The target is a DUF433 domain-containing protein from the Terrabacteria group, possibly just one domain of the full protein. Its site is mostly helical, with some strand and loop, and mixes charged side chains with nonpolar ones.

Target sequence: MQVEDHFNFLRPDDIRLQGSRIGIETILYEYLFRARTPEEIANYTSLTLEQVYATILYYLHNKEAVGQYITEGLEWGEKMREEQRRNPSTVHKKIRKLRAERDARRKADANPVSL

Starting design, a 69-residue minibinder: MTKKEEAVEYIDVLPLPSEGKERIKEAYQDALGLSKEDRYDLIFSTKSKNGREPSQIRAVIEIAEEAVQ

Here is the predicted structure of the unmutated complex.
Amino acid sequence: MQVEDHFNFLRPDDIRLQGSRIGIETILYEYLFRARTPEEIANYTSLTLEQVYATILYYLHNKEAVGQYITEGLEWGEKMREEQRRNPSTVHKKIRKLRAERDARRKADANPVSL
Amino acid sequence: MTKKEEAVEYIDVLPLPSEGKERIKEAYQDALGLSKEDRYDLIFSTKSKNGREPSQIRAVIEIAEEAVQ
């Protein structure tokens, strides 16, 4: 069994644990930057200890590629957020409307006539 | 299991404080009301304190898209 068999390589920027929506960056950020133990990560995420160690081993075996994967994900997120500050997308107006509608529903639900 | 329950289960195991989990839950609800194209823009419109939220928002967008199929 190869260590890569533990993962689902959906896209070059999207590598997840097989059978899960949890990405390898979620595990590796906790291990590398938050100094969490493999046991803590497994317990928190409900992944097996084997899945967590497989992710760490994959990183250790592919440090440059996986390090670049993590770095590019972080830089991409920041670059896109900066782009949206300069050139706001129309989606935030749609979201404001949707959220205002949800807030109105929450207030109506606090008044129990909505049942 | 419903897609709403699936989204909650995914979010609950994320290594985020409660405020971060609430942001991801809100993104799921937003995604239910947006078109497919607009959901992509949602990934980067949410305030983020860490670099992992884009992938986490992508995951809940998938659950939302499955729910509206």

All structures and outcomes here were computed, and none was measured. Swaps always refer to binder residues.

## Round 1

The predicted interaction suffered greatly with P15->W/F44->I/S48->E/P54->N. Binder loop residue P15 had rested against target T26, E30 and Y44, and F44 in helix 3 against target W76, G77 and M80. The variant could not be placed reliably, so disruption of these patches was only a plausible cause.

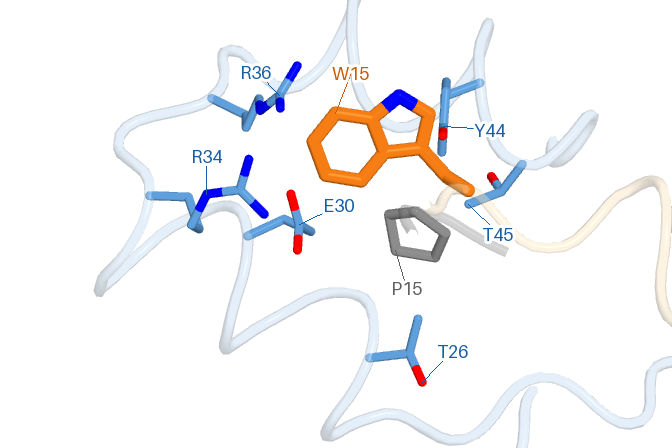
P15->W overlaid on the earlier pose, with the old side chain gray, the new one orange, and target residues including T26, E30 and Y44 blue. Here and below, any dashes link polar atoms that lie close in one sampled model; the discussion ignores those that don't recur across predictions.

## Round 2

K21->V/S55->K was predicted to perform far worse than the working design. S55 in helix 4 had hydrogen-bonded to target E25, while K21 had no stable partner. No dependable pose emerged to show whether lysine could use the serine's space.

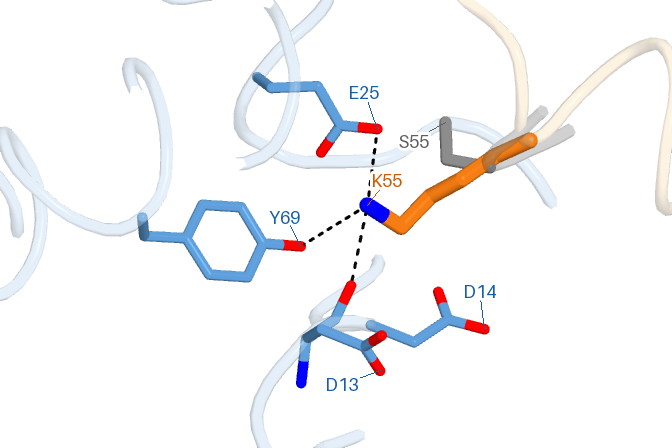
S55->K beside target D13, D14, E25 and Y69.

## Round 3

The sequence containing E6->G/E26->K/L34->S/S55->A was predicted to bind far more loosely. The swaps removed acids paired with target R21, R99 and R102, a leucine against target V91, K94 and L98, and the hydroxyl bonded to target E25. Any of these losses could have mattered, and the new pose was uncertain.

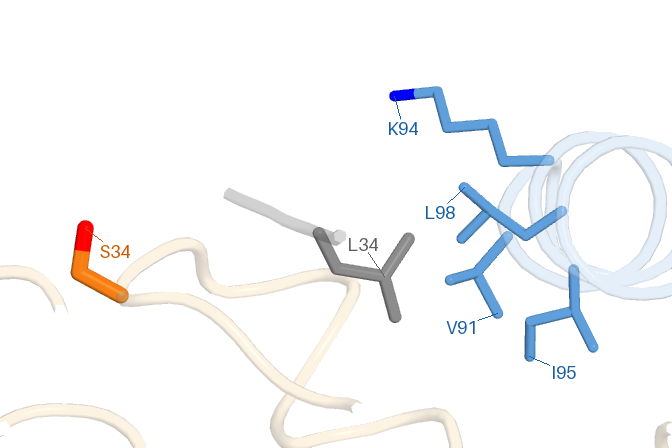
L34->S overlaid on the earlier pose, near target V91, K94, I95 and L98.

## Round 4

Modelled binding after P15->K/Q29->R was sharply reduced. Q29 in helix 2 had hydrogen-bonded to target R102, which an arginine might repel, and the loop lost its rigid proline. Without a trustworthy pose, neither explanation could be checked.

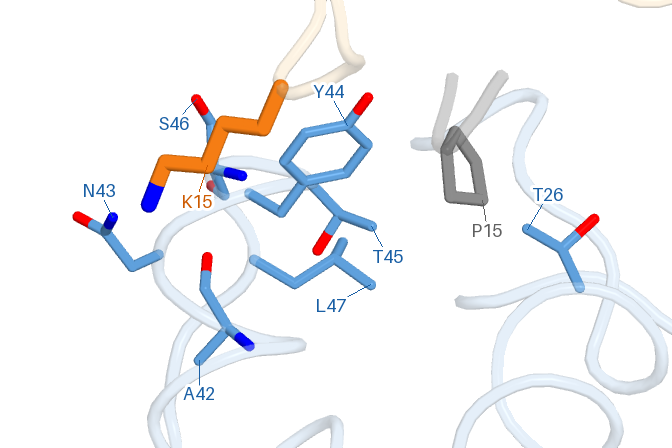
P15->K overlaid on the earlier pose, near target T26, Y44 and T45.

## Round 5

R23->E/D41->E/K49->L/E53->Q behaved as a much improved binder in the prediction and became the working design. In helix 3, D41 had made a backbone hydrogen bond to target Q84. The longer E41 bonded to target S89 instead and stayed against V91. Loop residue E53 had lacked a stable partner, whereas Q53 met target E25, G73 and L74 and bonded to the backbone of I70. Removing a negative charge probably eased the approach to target E25.

Positions 23 and 49 made no lasting contact before or after. The whole pose also shifted, moving binder P15 onto target Y29, so no single swap could take the credit.

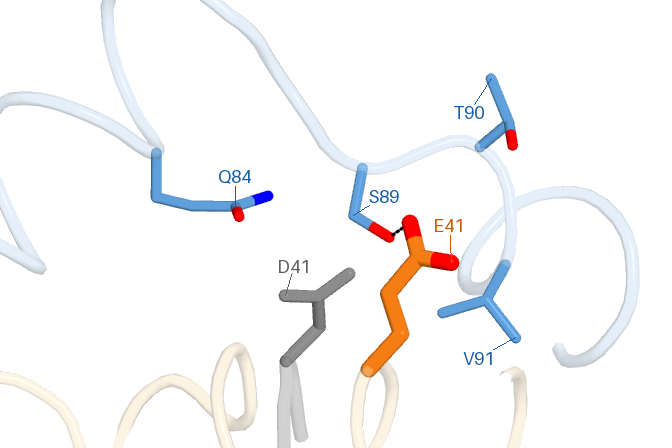
D41->E with target Q84, S89, T90 and V91.

## Round 6

Introducing V13->A/E26->K/D30->V/E62->D brought a steep decline in predicted binding. Binder E26 and D30 had both paired with target R99, D30 also with R102, and binder E62 with target R16 and R21. Reversing, removing or shortening those acids plausibly hurt, as might trimming V13, but the variant had no reliable placement.

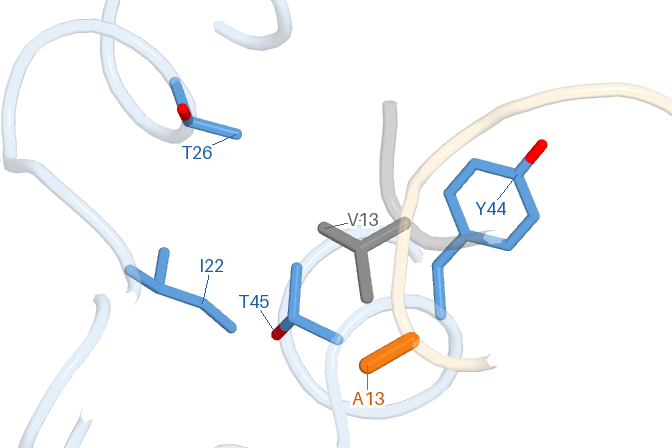
V13->A with target I22, T26, Y44 and T45.

## Round 7

The modelled interaction suffered badly with V13->I/S45->Q/N50->Q/Q56->R. In helix 1, I13 still touched target I22 and T45 but lost valine's backbone hydrogen bond to Y44. Q45 gave up serine's bond to target H92, and R56 lost contact with target E25. A new bond from Q50 to target Q84 apparently did not compensate.

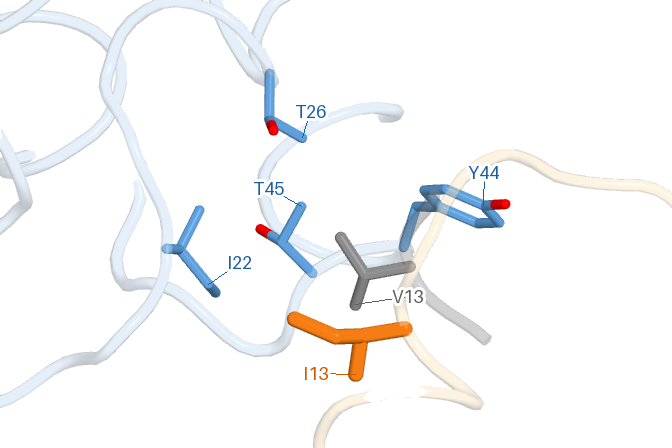
V13->I with target I22, T26, Y44 and T45.

## Round 8

V13->A/L14->M/R58->I/A59->V fared far worse than the working design in the prediction. A13 no longer reached target I22, and positions 13 and 14 both lost backbone bonds to target Y44. In helix 4, I58 could not replace arginine's salt bridges to target D13 and D14. These losses probably outweighed V59's closer contact with target R21.

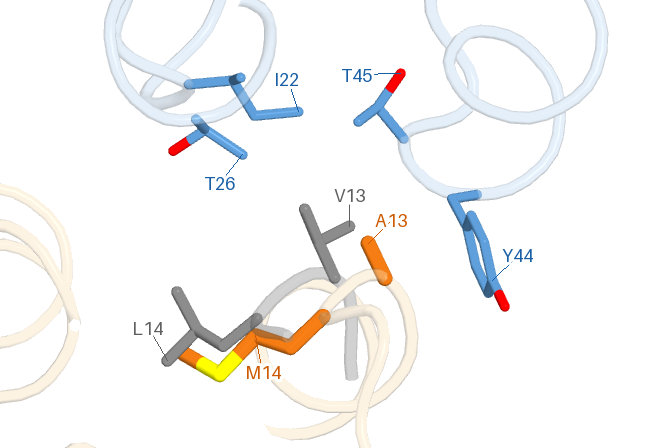
V13->A/L14->M with target I22, T26, Y44 and T45.

## Round 9

The sequence containing D30->E/E41->D/S55->N/A64->V was predicted to bind much more loosely. E30 kept the salt bridge to target R99 but lost the one to R102. Back at aspartate, position 41 only grazed target S89 and V91, suggesting that glutamate's reach mattered. N55 preserved serine's contacts and V64 made none, though neither was tested alone.

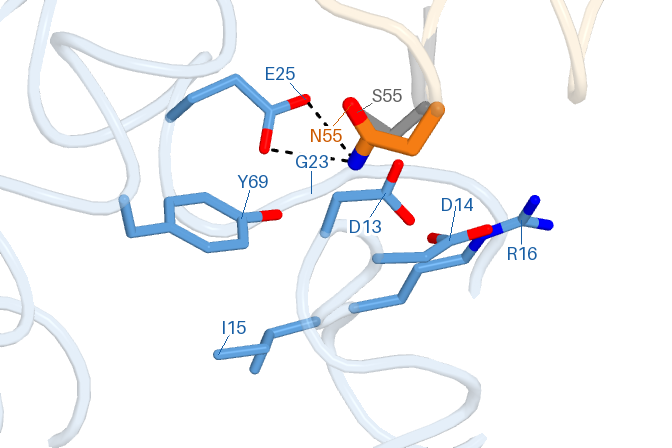
S55->N with target D13, D14, R16, E25 and Y69.

## Round 10

Computed binding after S45->H/S55->K was reduced. The serines' hydrogen bonds to target H92 and E25 gave way to backbone-mediated bonds, from H45 to target Q84 and from K55 to target D13. Lysine formed no salt bridge despite its acidic neighbors, so a small hydroxyl may have suited this spot better.

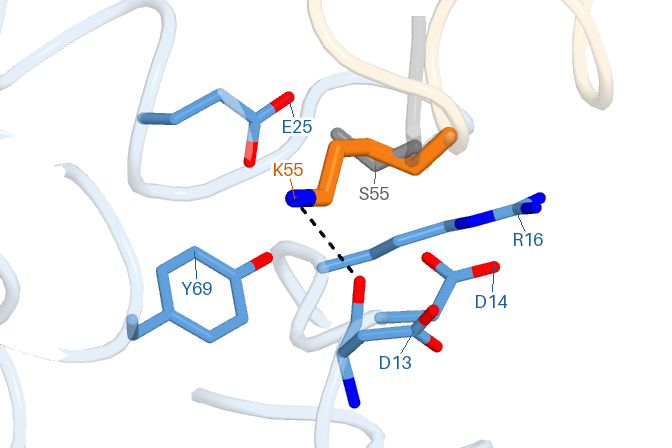
S55->K with target D13, D14, R16, E25 and Y69.

## Round 11

Y10->F/V13->S/S45->Q/S55->N was modelled as a severely compromised binder. F10 kept tyrosine's contacts with target R21 and I22, and N55 added a hydrogen bond to target Y69. However, the small, polar S13 lost target I22 and Y44, and Q45 lost the bond to target H92. Those losses seemed the likelier cause.

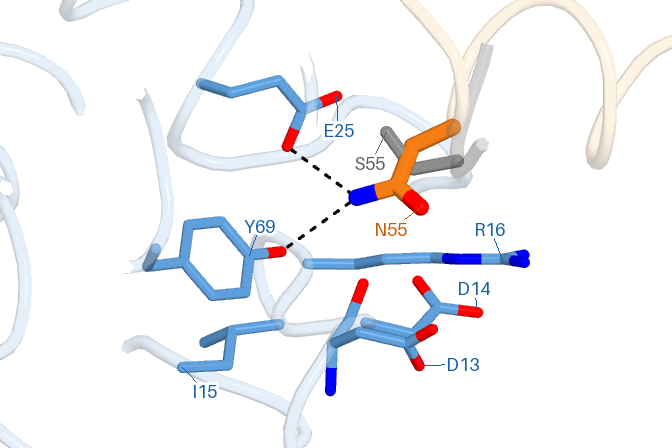
S55->N among target D14, I15, R16, E25 and Y69.

## Round 12

Introducing E37->K/N50->A/R52->A improved predicted binding, and all three swaps were carried forward. A50 retained the contact with target R81, position 52 only brushed target G73 and W76 either way, and position 37 had no stable partner. Elsewhere, binder F44 gained target M80 while binder G51 lost a backbone bond to target G77. The old side chains appeared dispensable, but the contacts did not clearly explain the gain.

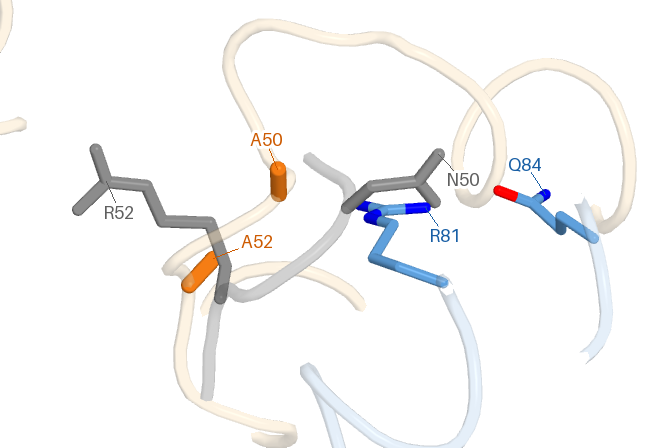
N50->A/R52->A with target R81 and Q84.

## Round 13

The predicted interaction suffered with D12->N/P17->S. N12 turned a glancing contact with target Y44 into a backbone hydrogen bond, but binder E41 and Q53 lost their bonds to target S89 and I70. Position 17 held no lasting contact either way, although removing its proline may have loosened the loop.

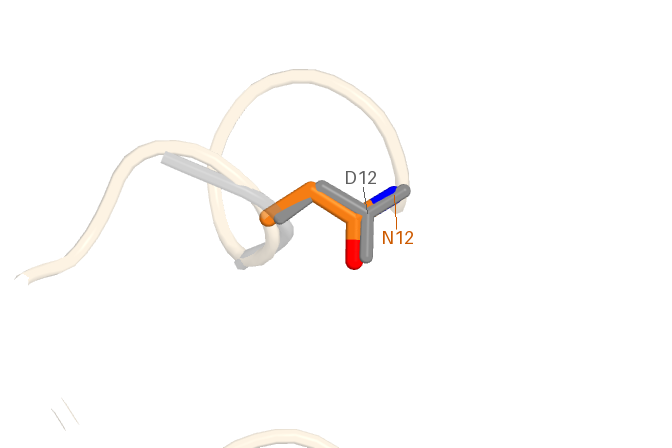
D12->N, with no target residue near enough to draw.

## Round 14

D12->N/K47->M was predicted to outperform the working design and replaced it. N12 again made the backbone bond to target Y44, while position 47 in helix 3 remained without a stable partner. Binder P15, E26 and S48 gained contacts with target T26, R99 and M80, respectively, although binder D38 lost its salt bridge to target K94. Since round 13 shared D12->N, the contrast suggested that P17->S hurt, K47->M helped, or both.

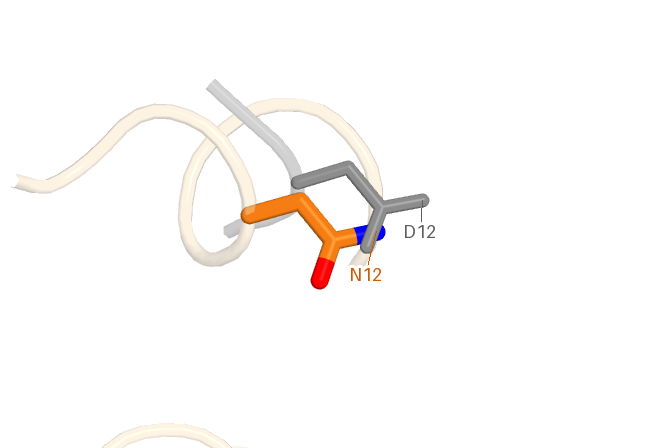
D12->N, with no target residue within drawing range.

## Round 15

The sequence containing L34->F/S45->F/E62->Y bound more loosely in the model. F34 moved from target I95 to L98 and R102, while F45 settled against target V91 and I95. Y62 forfeited the salt bridges to target R16 and R21, and the added aromatic contacts apparently could not make up for that.

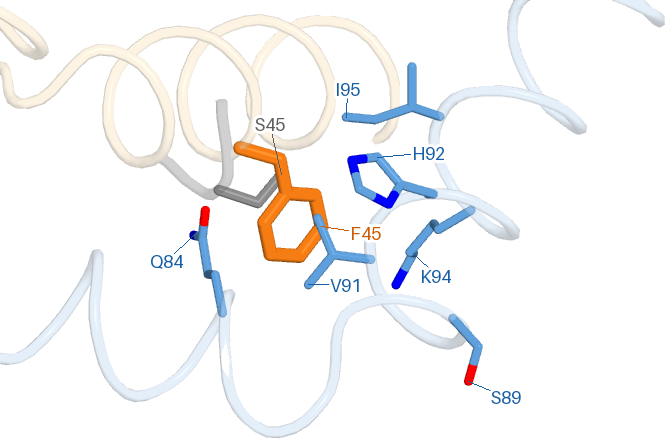
S45->F with target S89, V91, H92 and I95.

## Round 16

Predicted binding after E9->P/S45->Q/R58->K was greatly reduced. K58 stayed near the like-charged target R11 but lost the bridges to D13 and D14, suggesting that arginine's reach and forked tip mattered beyond charge. Q45 gained a hydrogen bond to target H92. P9 had no stable target contact but may have distorted helix 1.

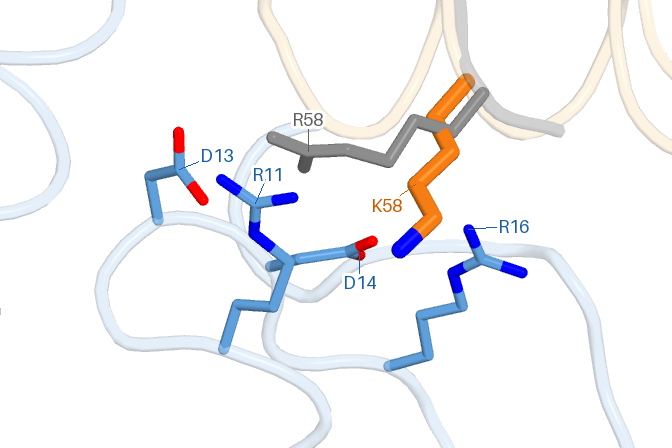
R58->K with target R11, D13, D14 and R16.

## Round 17

R58->E/E66->K behaved as a weaker binder in the prediction. Both charge reversals removed salt bridges from helix 4. E58 lost the pairing with target D13 and D14 and only skirted R11 and R16, while K66 set a positive charge beside its former partner, target R21.

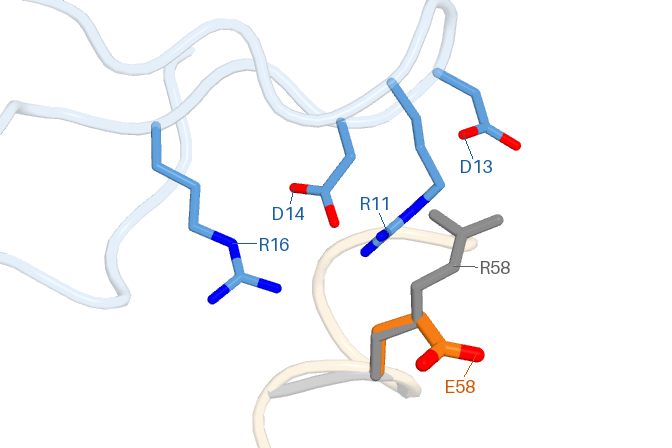
R58->E with target R11, D13, D14 and R16.

## Round 18

Introducing V13->L/L34->W/S55->H/R58->N produced a large decline in predicted binding. N58 lost the bridges to target D13 and D14, and W34 left target I95 for R102. L13 still met target I22, but binder Y10 no longer did. H55 kept the bond to target E25 and added one to the backbone of D13, apparently too little to offset the losses.

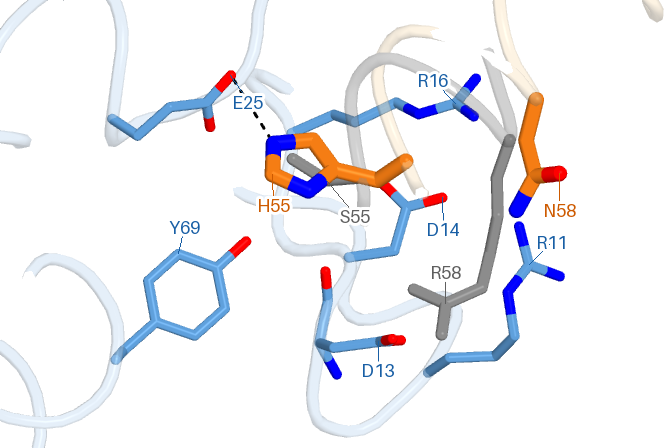
S55->H/R58->N with target R11, D13, D14, E25 and Y69.

## The final design

The best design came from round 14 and was predicted to bind far better than the start. It carried D12->N/R23->E/E37->K/D41->E/K47->M/K49->L/N50->A/R52->A/E53->Q.

Final sequence: MTKKEEAVEYINVLPLPSEGKEEIKEAYQDALGLSKKDRYELIFSTMSLAGAQPSQIRAVIEIAEEAVQ

Its interface was modelled with confidence. Two residues that lacked partners when introduced now had them: binder E23 paired with target R99, and binder L49 lay against target Q84, R85 and H92.

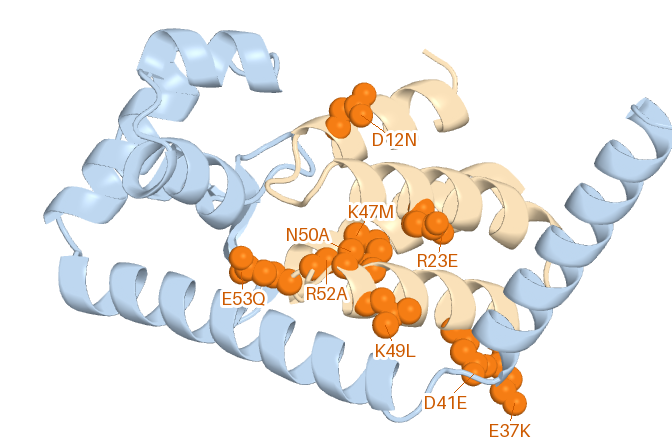
The final complex, with the target pale blue, the binder pale orange, and side chains changed from the start as orange spheres.

## What the target wants

The predictions favored matched charges. Binder acids at 6, 62 and 66 faced target R21, with 62 also reaching R16, and acids at 23, 26 and 30 faced the target's R99 and R102 patch. Arginine at 58 bridged target D13 and D14, which no tested replacement did.

Around these anchors, they favored an aromatic at 10 and valine at 13 against target I22, proline at 15 against target T26 and Y29, leucine at 34 against target I95, and phenylalanine at 44 against target W76 and M80. The preferred polar residues were glutamate at 41 for target S89, and neutral Q53, S55 and Q56 around target E25.

Designs fared worse when they reversed paired charges, resized V13, enlarged S45 or S55, or replaced L34 or the prolines at 15 and 17, even where new contacts appeared. Because every round combined swaps, each preference for a single position remained an inference.